Engineer: How does a binder cover a long, greasy strip of helical surface while satisfying the charged side chains along its edges? That is the problem posed by this PE domain-containing protein from Mycobacterium haemophilum.

The target sequence is: MSFVAVNIPALRQSAVDLRKISEDMRDIREAVAKSVVPPAKDCVSQLVASSLLENVVECHHRISQAAKTLDLYALNLLINVQAYENAETDNTQTVQ

The starting design, an 86-residue minibinder, is: MEEARRLLKEFKRFREKGANIFERLFDVRERLADVYEELKEDGDDEPPRSQVRDSIEDIIEAMRIMAAFMDLIDRFIEAYRRLLDA

Predicted complex (target, then binder):
Amino acid sequence: MSFVAVNIPALRQSAVDLRKISEDMRDIREAVAKSVVPPAKDCVSQLVASSLLENVVECHHRISQAAKTLDLYALNLLINVQAYENAETDNTQTVQ
Amino acid sequence: MEEARRLLKEFKRFREKGANIFERLFDVRERLADVYEELKEDGDDEPPRSQVRDSIEDIIEAMRIMAAFMDLIDRFIEAYRRLLDA
């Protein structure tokens, strides 16, 4: 399982990076909503706000989904690596 | 008039943040693409590899959405700039 040991750090770092991006997306979402709603409540300003918010919300959702998927996958790989390392330790102790 | 100038300033700020996020998503996508290719070489374990692929697809779609977000902002910046010049 040599590929597993190489890939777990990359998967974990990618999930961390996506979660940081997700936090920044949340901040942009809040800033857009604040900037274009009060005091700009005319029809044009609300169309601008809804258009920008739709994109941010969907992007935020996609990033969050990717982060969750990578976290679950990385956790499963870590469990398998730990099981492999435990078996190797047991072999040196001649446990069966 | 001051409201239009404020919004123009905020749109420029959103544009910069969007570009930063797009670049960071691209970097994550490239890292995951390398992982996915390594998984492909090591075997046919489709369920674990499909999770990396699904994440890459979500990132690609997020990048497309962020590009559309930046394009929409560019249109609003131009519209509000014309308003201020009128």

Analyst: The binder lays two helices along that strip. All structures and binding changes here are computed predictions, unconfirmed by measurement. Each round starts from the best design so far, the parent. Residues are the binder's unless I call them the target's.

Engineer: Is Arg24Phe + Arg31Leu + Val52Met predicted to improve on the parent?

Analyst: No, it's a step backward. On helix 1, Arg24 forms a salt bridge with target Asp24, while Arg31 pairs with target Asp17 and hydrogen bonds to target Ser14. Their replacements offer only packing. Met52 adds a contact with target Leu11, but the lost polar bonds probably outweigh it.

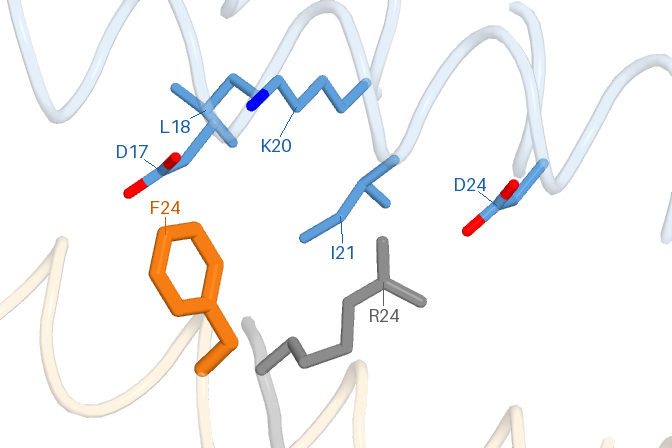
Arg24Phe, with the old side chain gray, the new one orange, and target residues including Asp17, Ile21 and Asp24 blue. Throughout, dashed lines are the polar contacts of just the one model drawn; the description keeps to bonds found in a majority of the models.

Engineer: Is Phe11Val + Ile21Trp an upgrade for binding?

Analyst: No, it's a large predicted downgrade. Phe11 rests against target Val36, Val48 and Leu52, and Ile21 against target Ile21 and Met25. The variant has no reliable placement, so a cavity at one site and crowding at the other are only guesses.

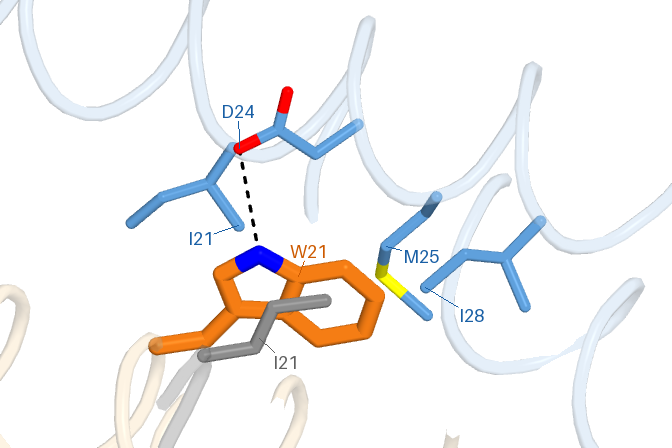
Ile21Trp beside target Ile21, Asp24, Met25 and Ile28.

Engineer: Val28Ala + Ser55Thr: keep or toss?

Analyst: Toss; predicted binding worsens sharply. Val28 meets target Ser14 and Leu18, whereas alanine hardly reaches the leucine. On helix 2, Ser55 hydrogen bonds to the backbone of target Ala66 and touches target Leu70; threonine merely grazes target Leu18 and Tyr73. Both helices seem to lose grip.

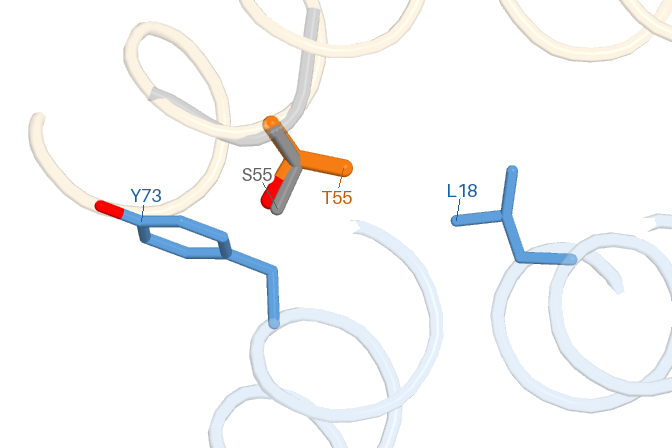
Ser55Thr near target Leu18 and Tyr73, with the old binder laid onto the new pose.

Engineer: Any binding penalty from Lys17Phe + Leu32Tyr?

Analyst: Yes, a heavy one is predicted. Lys17 lies against target Ile28, and Leu32 against target Ser14 and Leu70. Aromatic rings may be too bulky here, but the variant's position is too uncertain to tell.

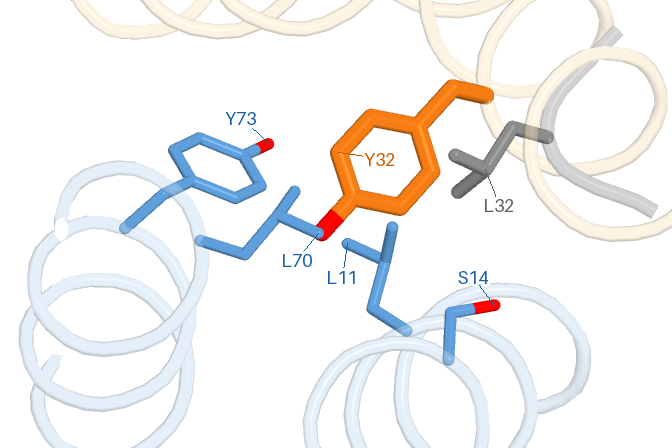
Leu32Tyr among target Leu11, Ser14, Leu70 and Tyr73.

Engineer: Would Phe11Val + Arg24Tyr + Leu25Lys be expected to improve on the parent?

Analyst: No, it's a long step backward, and no dependable pose emerges. The swaps remove the Phe11 ring and the salt bridge to target Asp24, and put a charge where Leu25 meets target Ile21 and Ile63. Any of these could hurt.

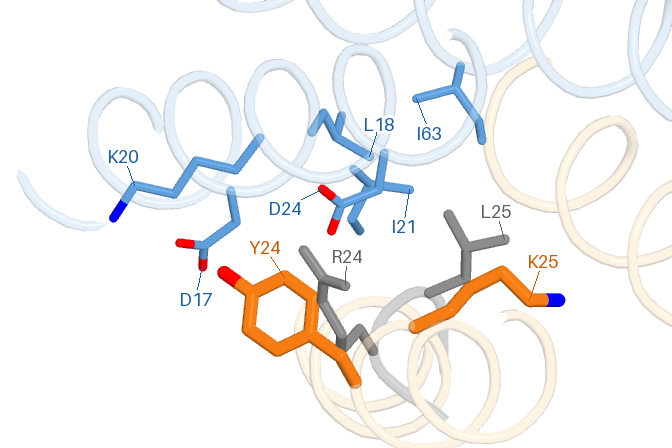
Arg24Tyr + Leu25Lys near target Ile21, Asp24 and Ile63, with the variant laid onto the parent's pose.

Engineer: Does Leu7Val + Val35Gly count as an upgrade?

Analyst: No, it's a predicted downgrade. Position 7 only brushes the target with either side chain. Val35 sits against target Asn7, and glycine has no stable contact there. Glycine also tends to loosen helices, which may contribute.

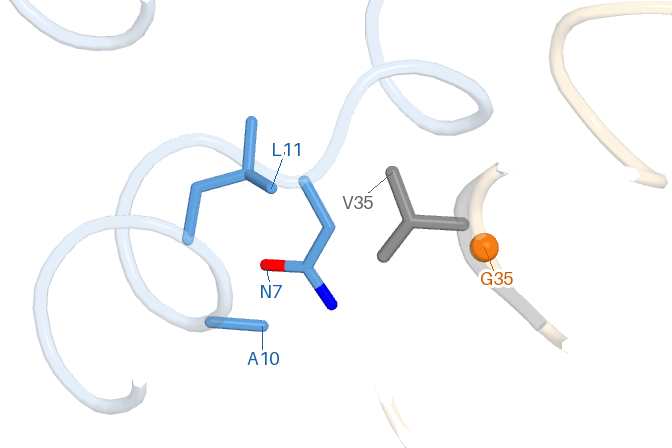
Val35Gly beside target Asn7, Ala10 and Leu11.

Engineer: Keep or toss Ser55Thr + Phe76Tyr?

Analyst: Either; predicted binding is about the same, so the parent stays. Thr55 loses the backbone hydrogen bond but retains target Leu70, and Tyr76 meets target Val48 as phenylalanine does. That casts suspicion on Val28Ala in the earlier pairing with Ser55Thr, though neither swap appears alone.

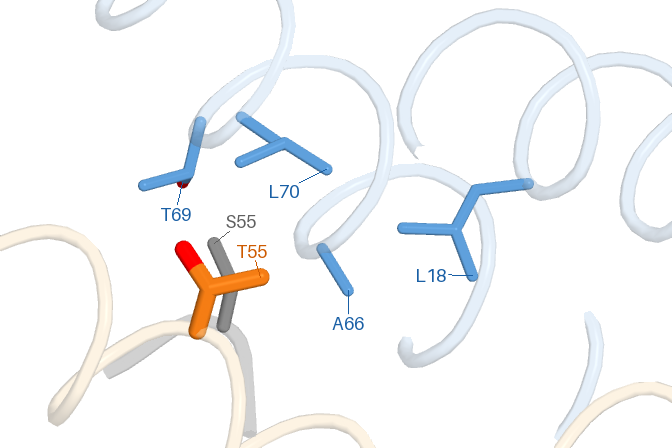
Ser55Thr with target Leu18, Ala66, Thr69 and Leu70.

Engineer: Does Phe14Leu + Ala68Asp carry a binding penalty?

Analyst: None; it's a predicted bonus, and this becomes the parent. Leu14 keeps the ring's contacts with target Ala31 and Val32 while giving up target Ser35. Ala68 scarcely reaches target Asn55, but Asp68 forms a salt bridge with target Arg62. The binder also shifts, bringing Phe11 onto target Ser35 and Val28 onto target Asp17. The charge pair, the smaller side chain or both could be responsible.

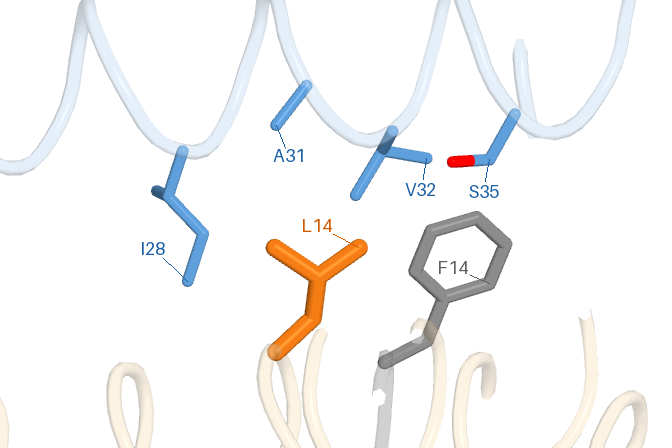
Phe14Leu beside target Ile28, Ala31, Val32 and Ser35.

Engineer: Is Leu25Ser + Phe76Leu predicted to improve on this new parent?

Analyst: No, it's a step backward. In the parent, Phe76 now spans target Val36, Val48, Leu52 and Val56; leucine holds only target Val48. Ser25 largely lets go of target Ile21, and the pose moves. Thinner hydrophobic packing at both sites is a plausible cause.

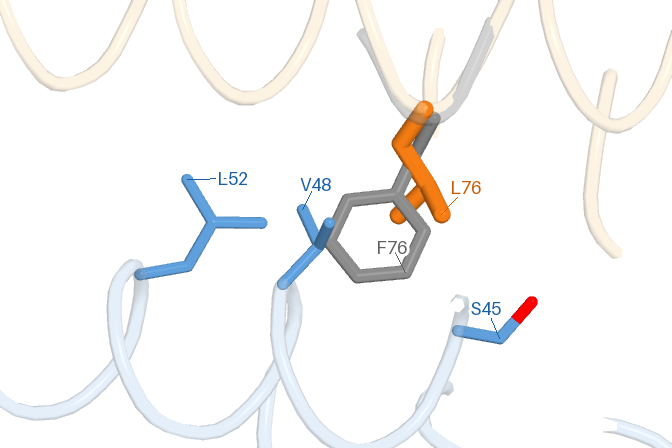
Phe76Leu near target Ser45, Val48 and Leu52, with the old binder laid onto the new pose.

Engineer: Is Glu10Trp + Glu38Tyr + Met66Arg an upgrade?

Analyst: No, it's a severe predicted downgrade. Positions 10 and 38 skim the target before and after, so the rings add little. Met66 nestles against target Met25, while arginine finds no lasting partner. A charge probably suits that nonpolar spot poorly, though the other swaps may share the blame.

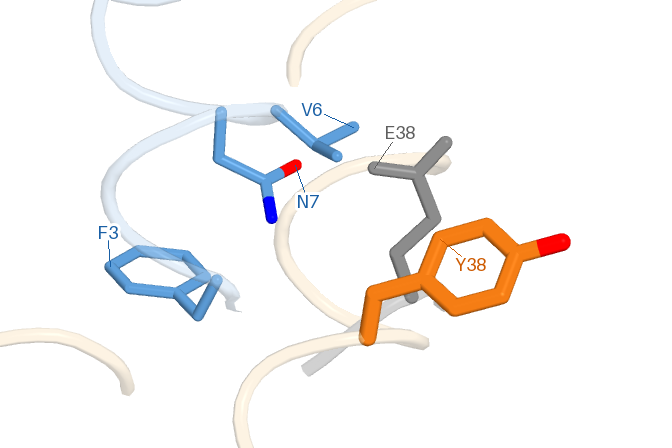
Glu38Tyr near target Phe3, Val6 and Asn7.

Engineer: Leu25Thr + Ile65Thr: keep or toss, binding-wise?

Analyst: Toss; modelled binding worsens. Thr25 retains little of leucine's contact with target Ile21. As the pose shifts, position 65 leaves target Arg62 and Ile63 for target Asn55, Glu58 and Cys59. Short, polar side chains seem to cover the target's isoleucines less well.

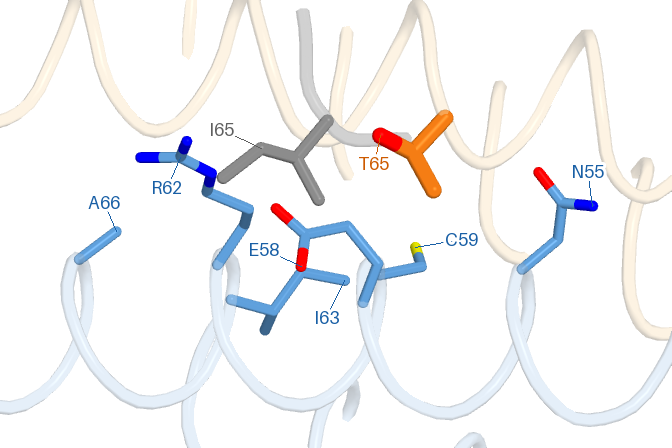
Ile65Thr among target Asn55, Glu58, Cys59, Arg62 and Ile63.

Engineer: Any penalty from Ile59Asn + Phe76Tyr?

Analyst: None is predicted, and no bonus either, so the parent stands. Tyr76 covers the same hydrophobic patch as phenylalanine. Ile59 presses on target Leu18, which asparagine only grazes; the contacts don't explain why that is tolerated.

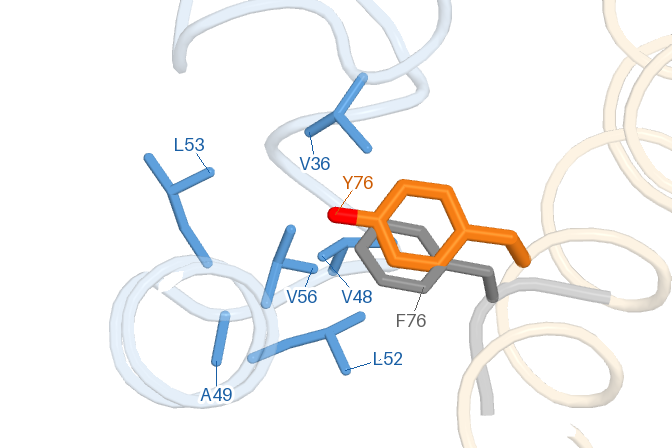
Phe76Tyr with target Val36, Val48, Leu52 and Val56.

Engineer: Should we expect an improvement from Leu14Tyr + Asp42Phe?

Analyst: No, a step backward. Tyr14 still meets target Ala31 and Val32, and adds hydrogen bonds to target Ser35 and the backbone of target Ala31. Position 42 stays off the interface. However, the binder shifts, and Val28 parts from target Asp17. The larger ring may disturb the overall fit more than its hydrogen bonds repay.

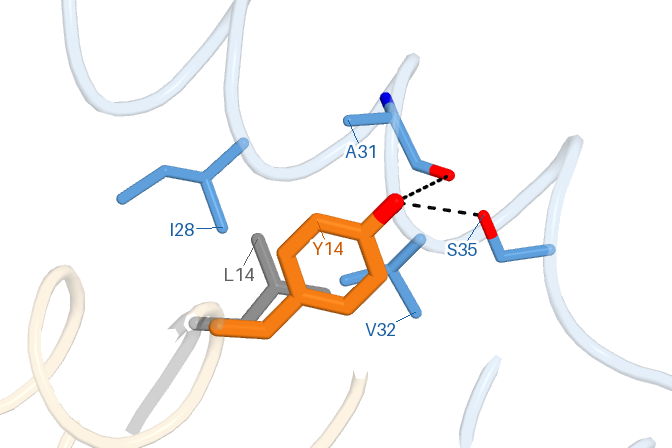
Leu14Tyr beside target Ile28, Ala31, Val32 and Ser35.

Engineer: Is Glu41Arg + Asp42Ala + Ile73Met an upgrade over the parent?

Analyst: Yes, it's a predicted upgrade, and all three swaps carry forward. Ile73 hardly reaches target Val32, whereas the longer, flexible methionine settles against it. Leu14 and Lys17 also pick up target Ile28. Positions 41 and 42 have no stable target contact before or after, but could act through charge or helix stability, so Met73 can't take sole credit.

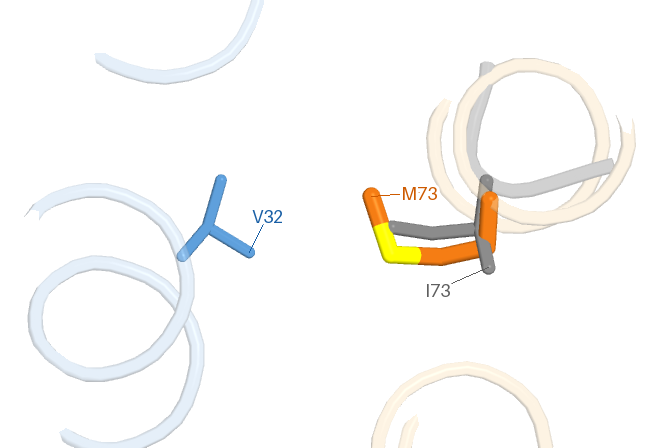
Ile73Met next to target Val32.

Engineer: Do we keep or toss Phe11Tyr + Leu14Phe + Leu25Met?

Analyst: Toss; binding is predicted to weaken. Tyr11 exchanges packing against target Ser35 and Val36 for a hydrogen bond to that serine's backbone. Phe14 gains target Ser35, and Met25 adds target Met25 to its hold on target Ile21. But positions 14, 17, 21 and 66 all lose target Ile28, which may be the larger cost.

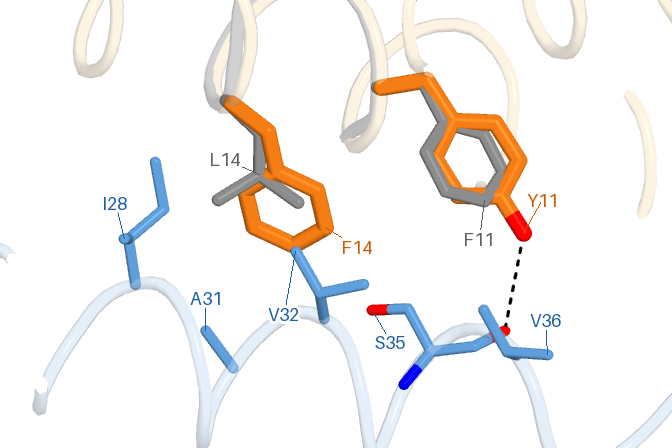
Leu14Phe + Phe11Tyr with target Ile28, Ala31, Val32, Ser35 and Val36.

Engineer: Is there a binding penalty from Asp44Ala + Ile65Val?

Analyst: Neither penalty nor bonus is predicted, so the parent remains. Asp44, in the loop, only brushes target Val4, so alanine gives up little. Val65 preserves isoleucine's contacts with target Arg62 and Ile63, suggesting that a smaller nonpolar side chain suffices.

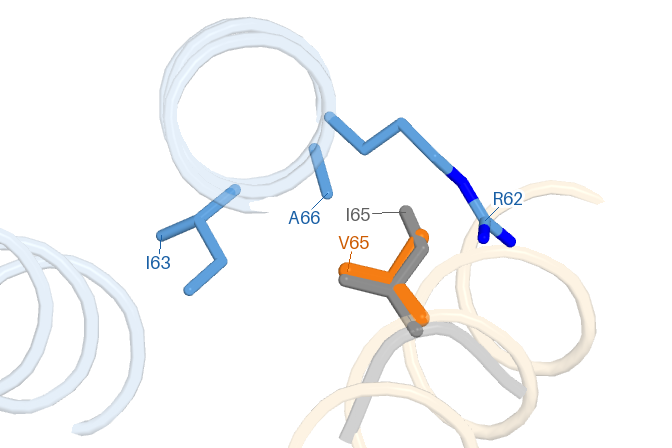
Ile65Val beside target Arg62, Ile63 and Ala66.

Engineer: Which design comes out best overall?

Analyst: The one carrying Phe14Leu + Glu41Arg + Asp42Ala + Ala68Asp + Ile73Met. It is predicted to bind far better than the start, with a confidently modelled interface.

Its sequence is: MEEARRLLKEFKRLREKGANIFERLFDVRERLADVYEELKRAGDDEPPRSQVRDSIEDIIEAMRIMADFMDLMDRFIEAYRRLLDA

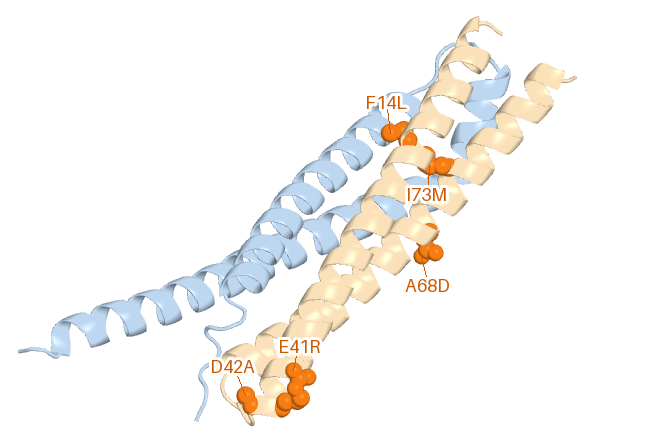
The whole final complex, with the target pale blue, the binder pale orange and side chains that differ from the start as orange spheres.

Engineer: So what does this target want from a binder?

Analyst: The predictions favor a well-fitted hydrophobic strip flanked by complementary charges, though grouped swaps make each preference an inference. On helix 1, that means Phe11 against target Val36, Leu14 against target Ile28 and Val32, and aliphatic side chains at 21, 25, 28, 32 and 35. Arg24 and Arg31 answer target Asp24 and Asp17.

On helix 2, they favor Met66 against target Met25, Met73 against target Val32, and acidic residues at 61 and 68 for target Arg62. Position 65 accepts isoleucine or valine, and position 76 phenylalanine or tyrosine for the patch around target Val48. Phe69 and Leu72 also line the interface, but no swap probes them.

The predictions argue against trading the paired arginines for hydrophobic residues, putting polar or charged groups at 25 or 66, shrinking 11, 28 or 35, and adding large rings at 14, 21 or 32. They favor preserving the packing along both helices over gaining a local hydrogen bond.